The target is a histidine kinase-like protein from Saccharothrix, and the sequence here may be just one domain of it. The site is a patch of strands and neighbouring loops that mixes aromatic and charged side chains.

Target sequence: MYSERHPRDPARGHDTVVLVMEDHDCPPGPEVASWLRNRVDGRSDRDALRVGVVVGELLDNAWRHGGPPYVLELTTDAWTGTVTVRVRDHTPRHAARWRLGAGLLIVDGLVEQWGVVSAAANTTVWAKVRFDD

The binder is a nanobody, numbered sequentially along its chain rather than by an antibody scheme.

Starting sequence: QVQLVESGGGLVQAGGSLRLSCAASGFTGSVWRMEWYRQAPGKEREGVALIYSEGHGTRYADSVKGRFTISRDNAKNTVYLQMNSLKPEDTAVYYCNVEGYNPTEEPENYWGQGTQVTVSA

Structure prediction before any mutation:
Amino acid sequence: MYSERHPRDPARGHDTVVLVMEDHDCPPGPEVASWLRNRVDGRSDRDALRVGVVVGELLDNAWRHGGPPYVLELTTDAWTGTVTVRVRDHTPRHAARWRLGAGLLIVDGLVEQWGVVSAAANTTVWAKVRFDD
Amino acid sequence: QVQLVESGGGLVQAGGSLRLSCAASGFTGSVWRMEWYRQAPGKEREGVALIYSEGHGTRYADSVKGRFTISRDNAKNTVYLQMNSLKPEDTAVYYCNVEGYNPTEEPENYWGQGTQVTVSA
Repeated sequence: MYSERHPRDPARGHDTVVLVMEDHDCPPGPEVASWLRNRVDGRSDRDALRVGVVVGELLDNAWRHGGPPYVLELTTDAWTGTVTVRVRDHTPRHAARWRLGAGLLIVDGLVEQWGVVSAAANTTVWAKVRFDD
Repeated sequence: QVQLVESGGGLVQAGGSLRLSCAASGFTGSVWRMEWYRQAPGKEREGVALIYSEGHGTRYADSVKGRFTISRDNAKNTVYLQMNSLKPEDTAVYYCNVEGYNPTEEPENYWGQGTQVTVSA
């Protein structure tokens, strides 16, 4: 399953790309890594690694605790020097609140801000990485 | 009920100075990033300056570096743009943009209505 790229806010110069994973077959892996490589090309090795770790931790969390479709969204803002990673899962159940796990502790140490948006049919975890440049 | 109140625009001679203000209110979370953009007639809106919470990071467009200074008062959720050594090419409508943060919501961006700055030769 594949989705088209859609800019979020032309007035700000945002660029948003989306990857949709329709099935709960295997944990997200090589396909996501390949997709991500094409989206962080041109960043320093350190910044690209930080984004990769954040994406990996958020997807692993969504895969272990939620259901498909899983939606990974990257919004890059060149003016602010940031990328926002969003991972949405579709689960009929929700814990009353998110519990900070080992993966989210790693994310917390790498990002400026992160949060969880819970809706009736889905949960989105977002994290904002500010590049060091 | 988020409100952004901009002030400080006007007509000024080249070489002069102006100070813009934008007060943000009505947020239920915190204000993370405050920004100034501008749009000259017939041009695309462009970023001018930004400042993060606690004043730790700023960024400026190349065309204004050394002449403009952004600052913020976190207690008042107010951002300022001190514009010195103004040039006719700085003539534009200046817009305040604010990004709020709440860990249980998506980040949101809010725009002011804009304030006109006109720099005469």

All structures and binding effects below come from computation, not measurement. Every edit is in the binder, and each mutant is compared with the parent sequence, meaning the best design up to that point.

What does Y52F + Y101I + E106D do to the starting design? The mutant is expected to be a much weaker binder. In the parent sequence, Tyr52 of CDR2 hydrogen bonds to the backbone of target Thr80. In CDR3, Tyr101 bonds to the backbone of target Trp114, and Glu106 forms a salt bridge with target Arg86. The edits remove both hydroxyls and shorten the acid. The mutant cannot be placed reliably, so it is unclear which loss matters most.

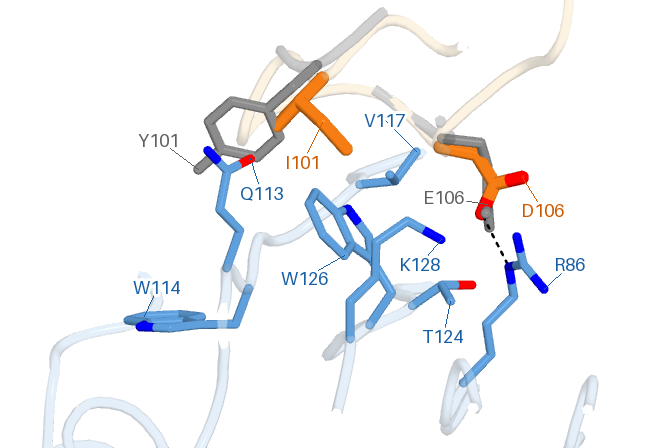
E106D and Y101I near target Arg86, Gln113, Trp114 and Trp126, with old side chains gray, new ones orange and target residues blue. Throughout, dashed lines are the polar contacts of just the one model drawn; the discussion ignores those that don't recur across predictions.

How does E99D fare on its own? Predicted affinity is far lower. Glu99 in CDR3 forms a salt bridge with target Lys128, and with Asp in its place no dependable binding mode emerges. Asp has the same charge but is one carbon shorter, which suggests that reach matters here.

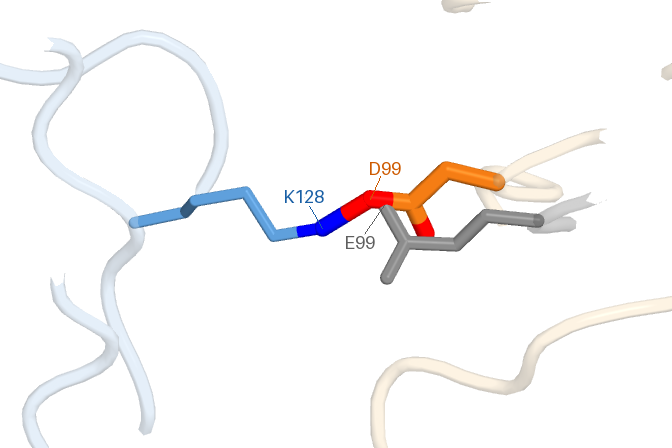
E99D beside target Lys128.

What about L50F + Y52R + E105S? This mutant underperforms in silico. Phe50 in CDR2 lies against target Trp79 and Thr80, as Leu did. Arg52 gains a salt bridge with target Glu112, but loses the hydrogen bond to Thr80 and brings positive charge close to target Arg130. Ser105 in CDR3 keeps the bond from its backbone to target Trp126. Elsewhere, binder Arg59 gains a bond to the backbone of target Ala78, while binder Asn109 leaves target Arg12. These mixed changes point to no single cause.

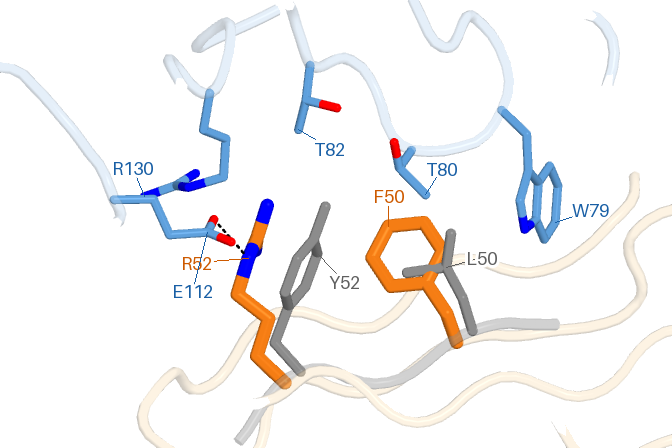
Y52R and L50F with target Trp79, Thr80, Glu112 and Arg130.

What follows from G47W + Y52L + E105K? The set is predicted to be severely damaging, and its position on the target is uncertain. Framework Gly47 only grazes target Trp79, and a bulky Trp might crowd that spot. Leu52 has no hydroxyl to offer target Thr80, while Lys105 reverses a charge in CDR3. Any of these could contribute.

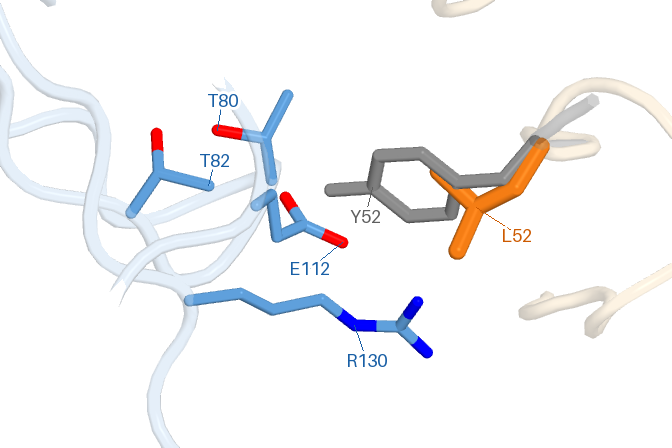
Y52L, laid onto the parent's pose, near target Thr80, Glu112 and Arg130.

How does L50F + Y52R + N102D compare? It is expected to be a weaker binder. Arg52 keeps the bond to the backbone of target Thr80 and pairs with Glu112, again near the like charge of Arg130. Phe50 has the same partners as Leu, and Asp102 in CDR3 brushes target Trp126 just as Asn did. The contacts do not clearly explain the drop.

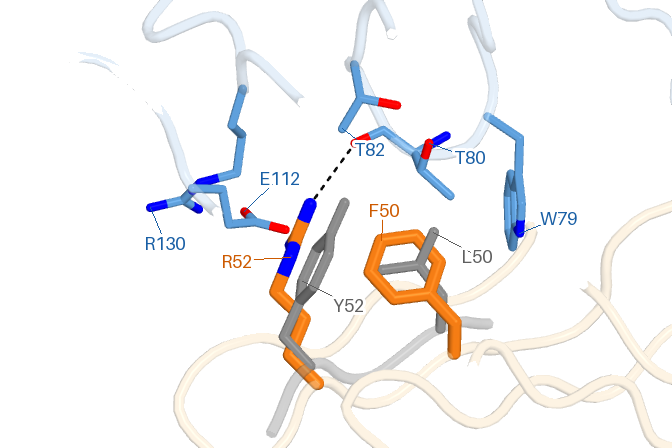
Y52R and L50F among target Trp79, Thr80, Glu112 and Arg130.

What happens with G47F + L50Q + Y52H? Predicted affinity falls sharply, and no trustworthy complex is found. Phe47 adds framework bulk beside target Trp79, Gln50 puts a polar group where Leu covered Trp79 and Thr80, and His52 is shorter than the Tyr that reached the Thr80 backbone. The edits plausibly spoil the fit around this target loop, though none is tested alone.

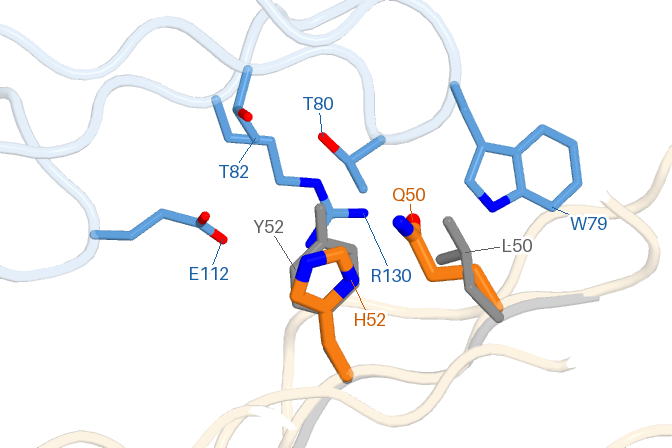
Y52H and L50Q, laid onto the parent's pose, near target Trp79, Thr80, Glu112 and Arg130.

What is the effect of Y52R + N102R + P103F? The mutant outperforms in silico and becomes the parent sequence. Arg52 keeps both of Tyr's contacts, with target Thr80 and Arg130, and adds the salt bridge to Glu112, although the like charge of Arg130 is still close. In CDR3, Phe103 retains Pro's backbone hydrogen bond with target Val116 and spreads its ring over Trp114, Gly115 and Val116. Arg102 only skims target Trp126. The added ring contact is an appealing explanation, but Y52R also appeared in two mutants that lost ground, both with Phe50, so the credit cannot be divided.

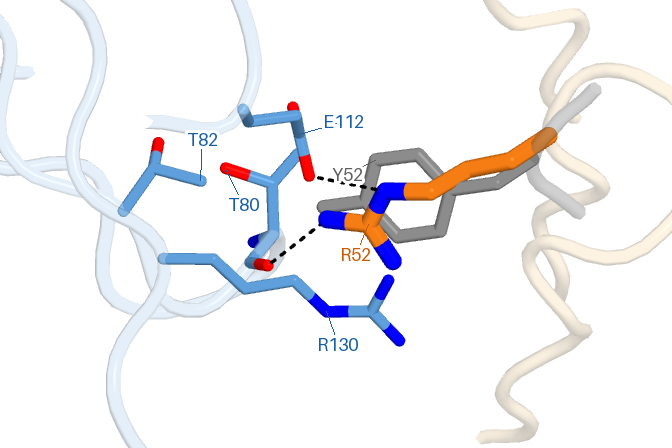
Y52R with target Thr80, Thr82, Glu112 and Arg130.

Where does F103P + E105G + N109H lead? It is expected to be a far weaker binder, with no settled placement on the target. Returning to Pro103 removes the ring that covered target Trp114 through Val116. Gly105 may loosen CDR3 where its backbone bonds to target Trp126, and His109 replaces an Asn that now only grazes target Arg12. Lost packing and a more flexible loop are both possible causes.

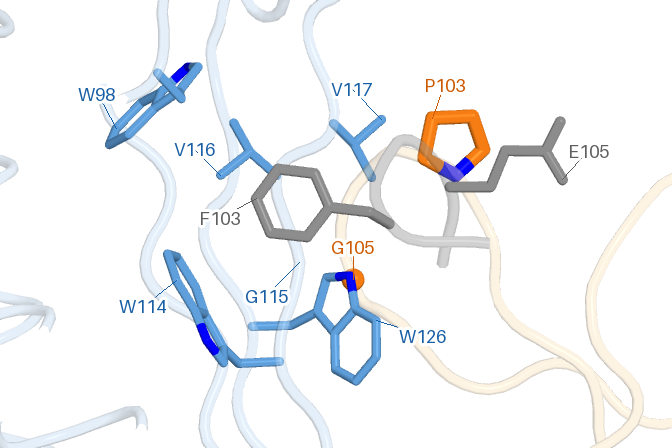
F103P and E105G, laid onto the parent's pose, near target Trp114, Gly115, Val116 and Trp126.

How about R52G + Y101M + P107W? These edits are predicted to be highly damaging, and the mutant's pose is unresolved. Gly52 has no side chain to reach target Thr80 or Glu112. Met101 lacks the ring that rested against target Gln113 and Trp126, as well as the hydroxyl for Trp114. Trp107 is much larger than the CDR3 Pro that sat against Trp126. Several anchors are disturbed at once.

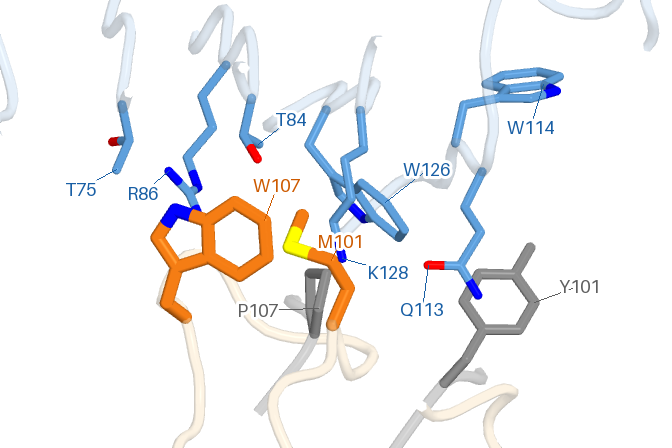
P107W and Y101M, laid onto the parent's pose, near target Arg86, Gln113, Trp114 and Trp126.

What does V48N + Y101N + E106Y bring? The mutant underperforms badly in silico and yields no credible complex. Framework Val48 has only marginal contact with target Trp79. Asn101 is probably too small to stand in for Tyr against target Gln113 and Trp126, and uncharged Tyr106 cannot form Glu's salt bridge with target Arg86. Their separate effects are unknown.

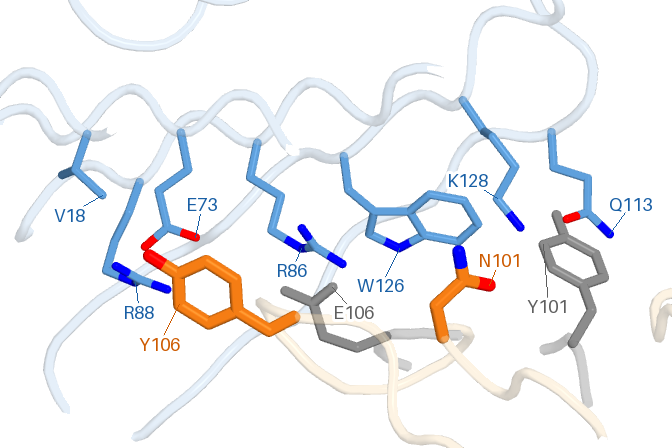
E106Y and Y101N, laid onto the parent's pose, near target Arg86, Gln113 and Trp126.

And N97S + R102K + E108Y, all in CDR3? Predicted affinity is higher, so these edits join the parent sequence. Tyr108 settles against target Arg5, where Glu had no lasting contact, and an aromatic ring can suit the long, flat-tipped side chain of Arg. Ser97 gives up Asn's hydrogen bond to target Arg12, and Lys102 touches target Trp126 as lightly as Arg did. The Arg12 bond seems dispensable in this combination, but no one edit can claim the gain.

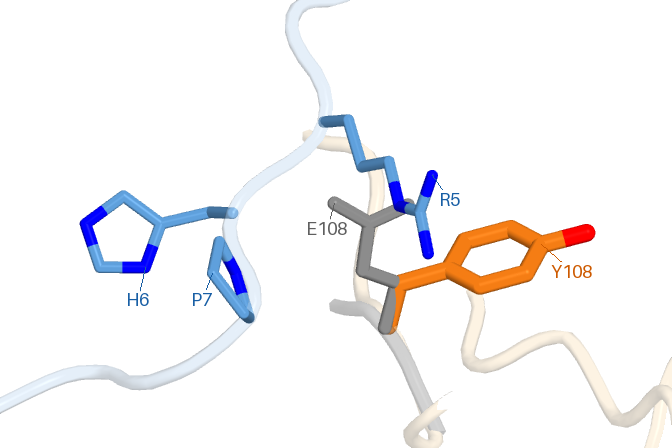
E108Y beside target Arg5, His6 and Pro7.

What does the single edit F103I do? It is expected to make a much weaker binder. Ile103 keeps the backbone hydrogen bond with target Val116 but loses Phe's side-chain contact with Trp114, Gly115 and Val116. Being hydrophobic is apparently not enough. A flat ring probably lies along this strand, where glycine leaves room, better than a branched chain can.

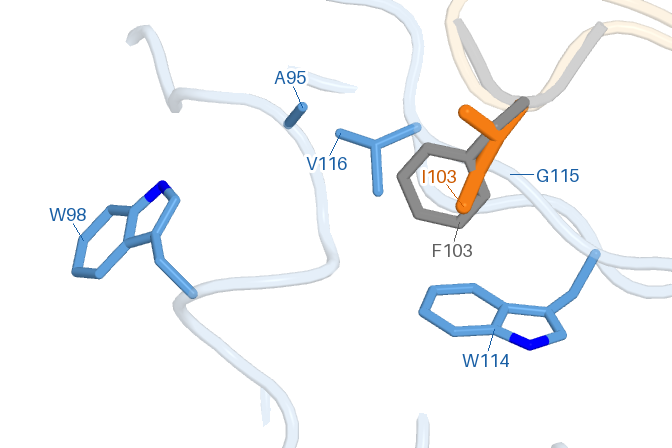
F103I near target Trp114, Gly115 and Val116.

How does Y101W + K102S + F103Y turn out? The combination is predicted to be damaging. Trp101 still lies against target Gln113 and Trp126 but loses the hydrogen bond to the Trp114 backbone. Tyr103 keeps the backbone bond with target Val116, yet its ring now covers only Trp114. Ser102 makes glancing contacts, and binder Glu99 gains a bond to target Gln113. The losses seem to outweigh that gain, even though both positions stay aromatic.

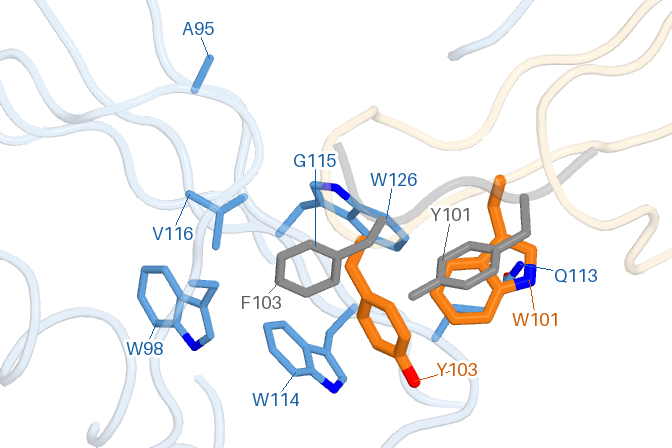
F103Y and Y101W with target Gln113, Trp114, Val116 and Trp126.

What comes of R52I + Y108L + Y110W? Predicted affinity is much lower, and the binding mode is left in doubt. Ile52 can supply neither the hydrogen bond to target Thr80 nor the salt bridge to Glu112. In CDR3, Leu108 removes the ring beside target Arg5, and Trp110 enlarges a residue that rested against target Glu4 and Arg5. The trouble could lie in either loop.

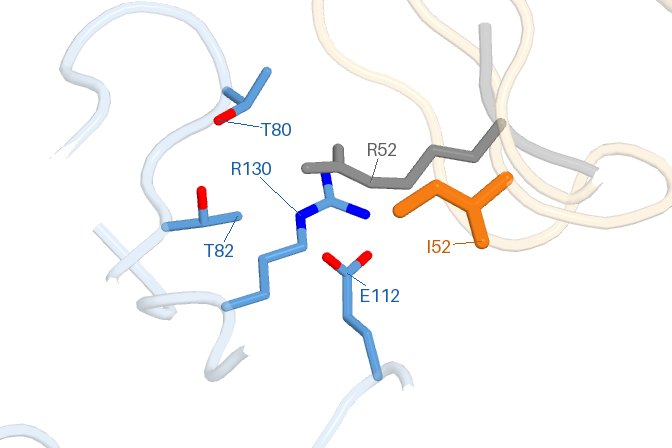
R52I near target Thr80, Glu112 and Arg130.

What about G100T alone? This edit is predicted to be advantageous and is carried into the parent sequence. Neither Gly nor Thr at this CDR3 position makes steady contact with the target, so contacts do not explain the result. Thr may restrict the backbone and help hold neighbouring Glu99 and Tyr101 in place.

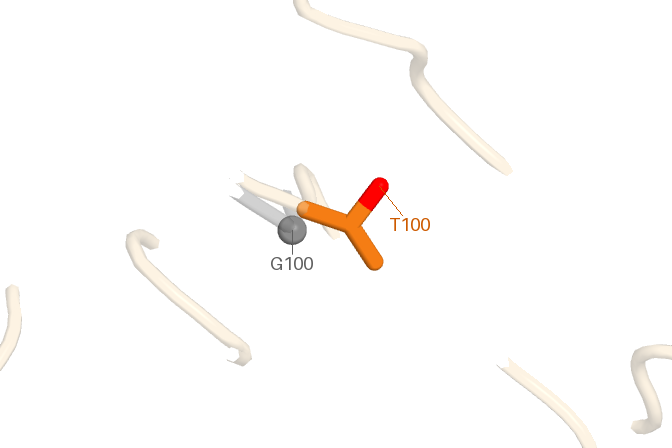
G100T, with no target residue close enough to be drawn.

What difference does P107V make? The mutant underperforms heavily in silico and cannot be positioned with any certainty. Pro107 rests against target Trp126, and its ring also restrains the CDR3 backbone. Val is similar in size but lacks that ring, so loop shape or the close fit to Trp126 probably matters.

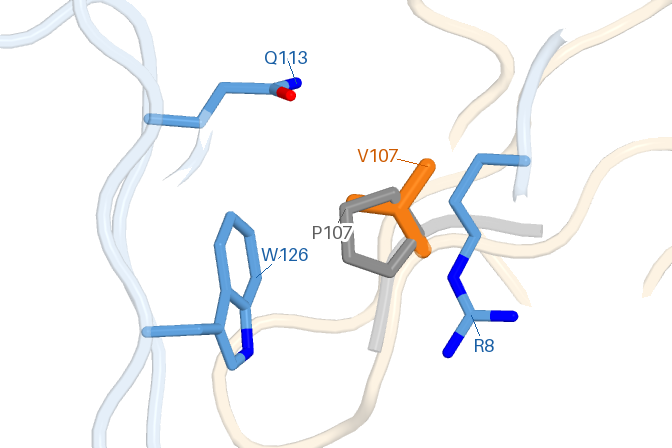
P107V, laid onto the parent's pose, near target Arg8, Gln113 and Trp126.

How does E54D + F103P + E105S perform? It is expected to be a much weaker binder. Position 54 in CDR2 stays clear of the target with either acid. Pro103 and Ser105 keep their backbone bonds to target Val116 and Trp126, but Phe's contact with Trp114 through Val116 is gone. Binder Arg59 also shifts toward target Thr80, losing its bond to Ala78 and its packing against Trp79. The missing ring is a likely contributor, in line with F103I.

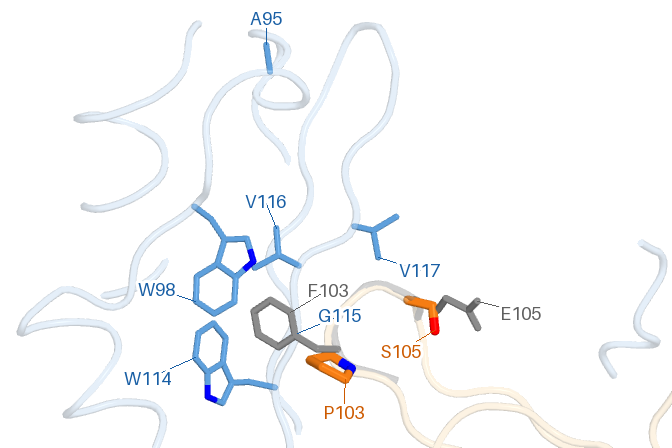
F103P and E105S near target Trp114, Gly115, Val116 and Val117.

The best design overall carries Y52R + N97S + G100T + N102K + P103F + E108Y. Its predicted affinity is far higher than that of the starting design, and its interface is modelled with confidence.

Final sequence: QVQLVESGGGLVQAGGSLRLSCAASGFTGSVWRMEWYRQAPGKEREGVALIRSEGHGTRYADSVKGRFTISRDNAKNTVYLQMNSLKPEDTAVYYCSVETYKFTEEPYNYWGQGTQVTVSA

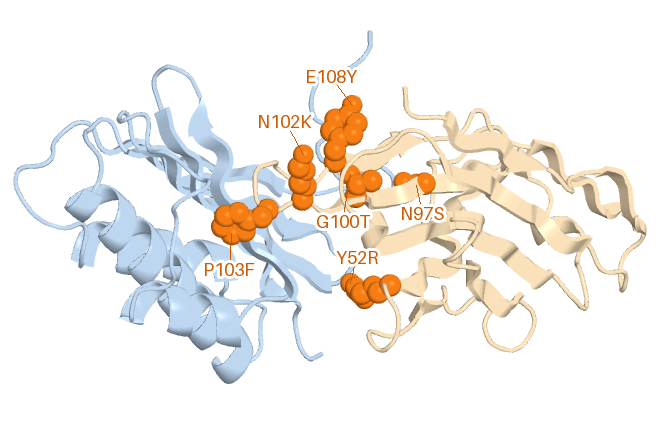
The whole final complex, with the target pale blue, the binder pale orange and side chains that differ from the start as orange spheres.

The predictions favor a binder whose CDR3 fits closely against the target strands around Trp114, Val116 and Trp126. Single edits give the firmest guidance: a flat Phe at 103, Pro at 107 against Trp126, a full-length Glu at 99 for Lys128, and Thr rather than Gly at 100. Combined edits also support Tyr101, which offers both a ring and a hydrogen bond to target Trp114, and Glu106 opposite target Arg86.

In CDR2, the favored arrangement has Leu50 and Arg59 against target Trp79, with a long hydrogen-bond donor at 52 for the Thr80 backbone. Arg there also reaches target Glu112, which binder Trp32 contacts as well. Binder Lys102 and Tyr108 are less certain, since both arrived with other edits and the Tyr108 contact with target Arg5 is not evident in the final complex.

The predictions argue against shortening Glu99, exchanging Phe103 for a non-aromatic residue or replacing Pro107. More tentatively, they disfavor bulk at framework position 47, short or nonpolar side chains at 52, and any substitute tried for Leu50, Tyr101 or Glu106.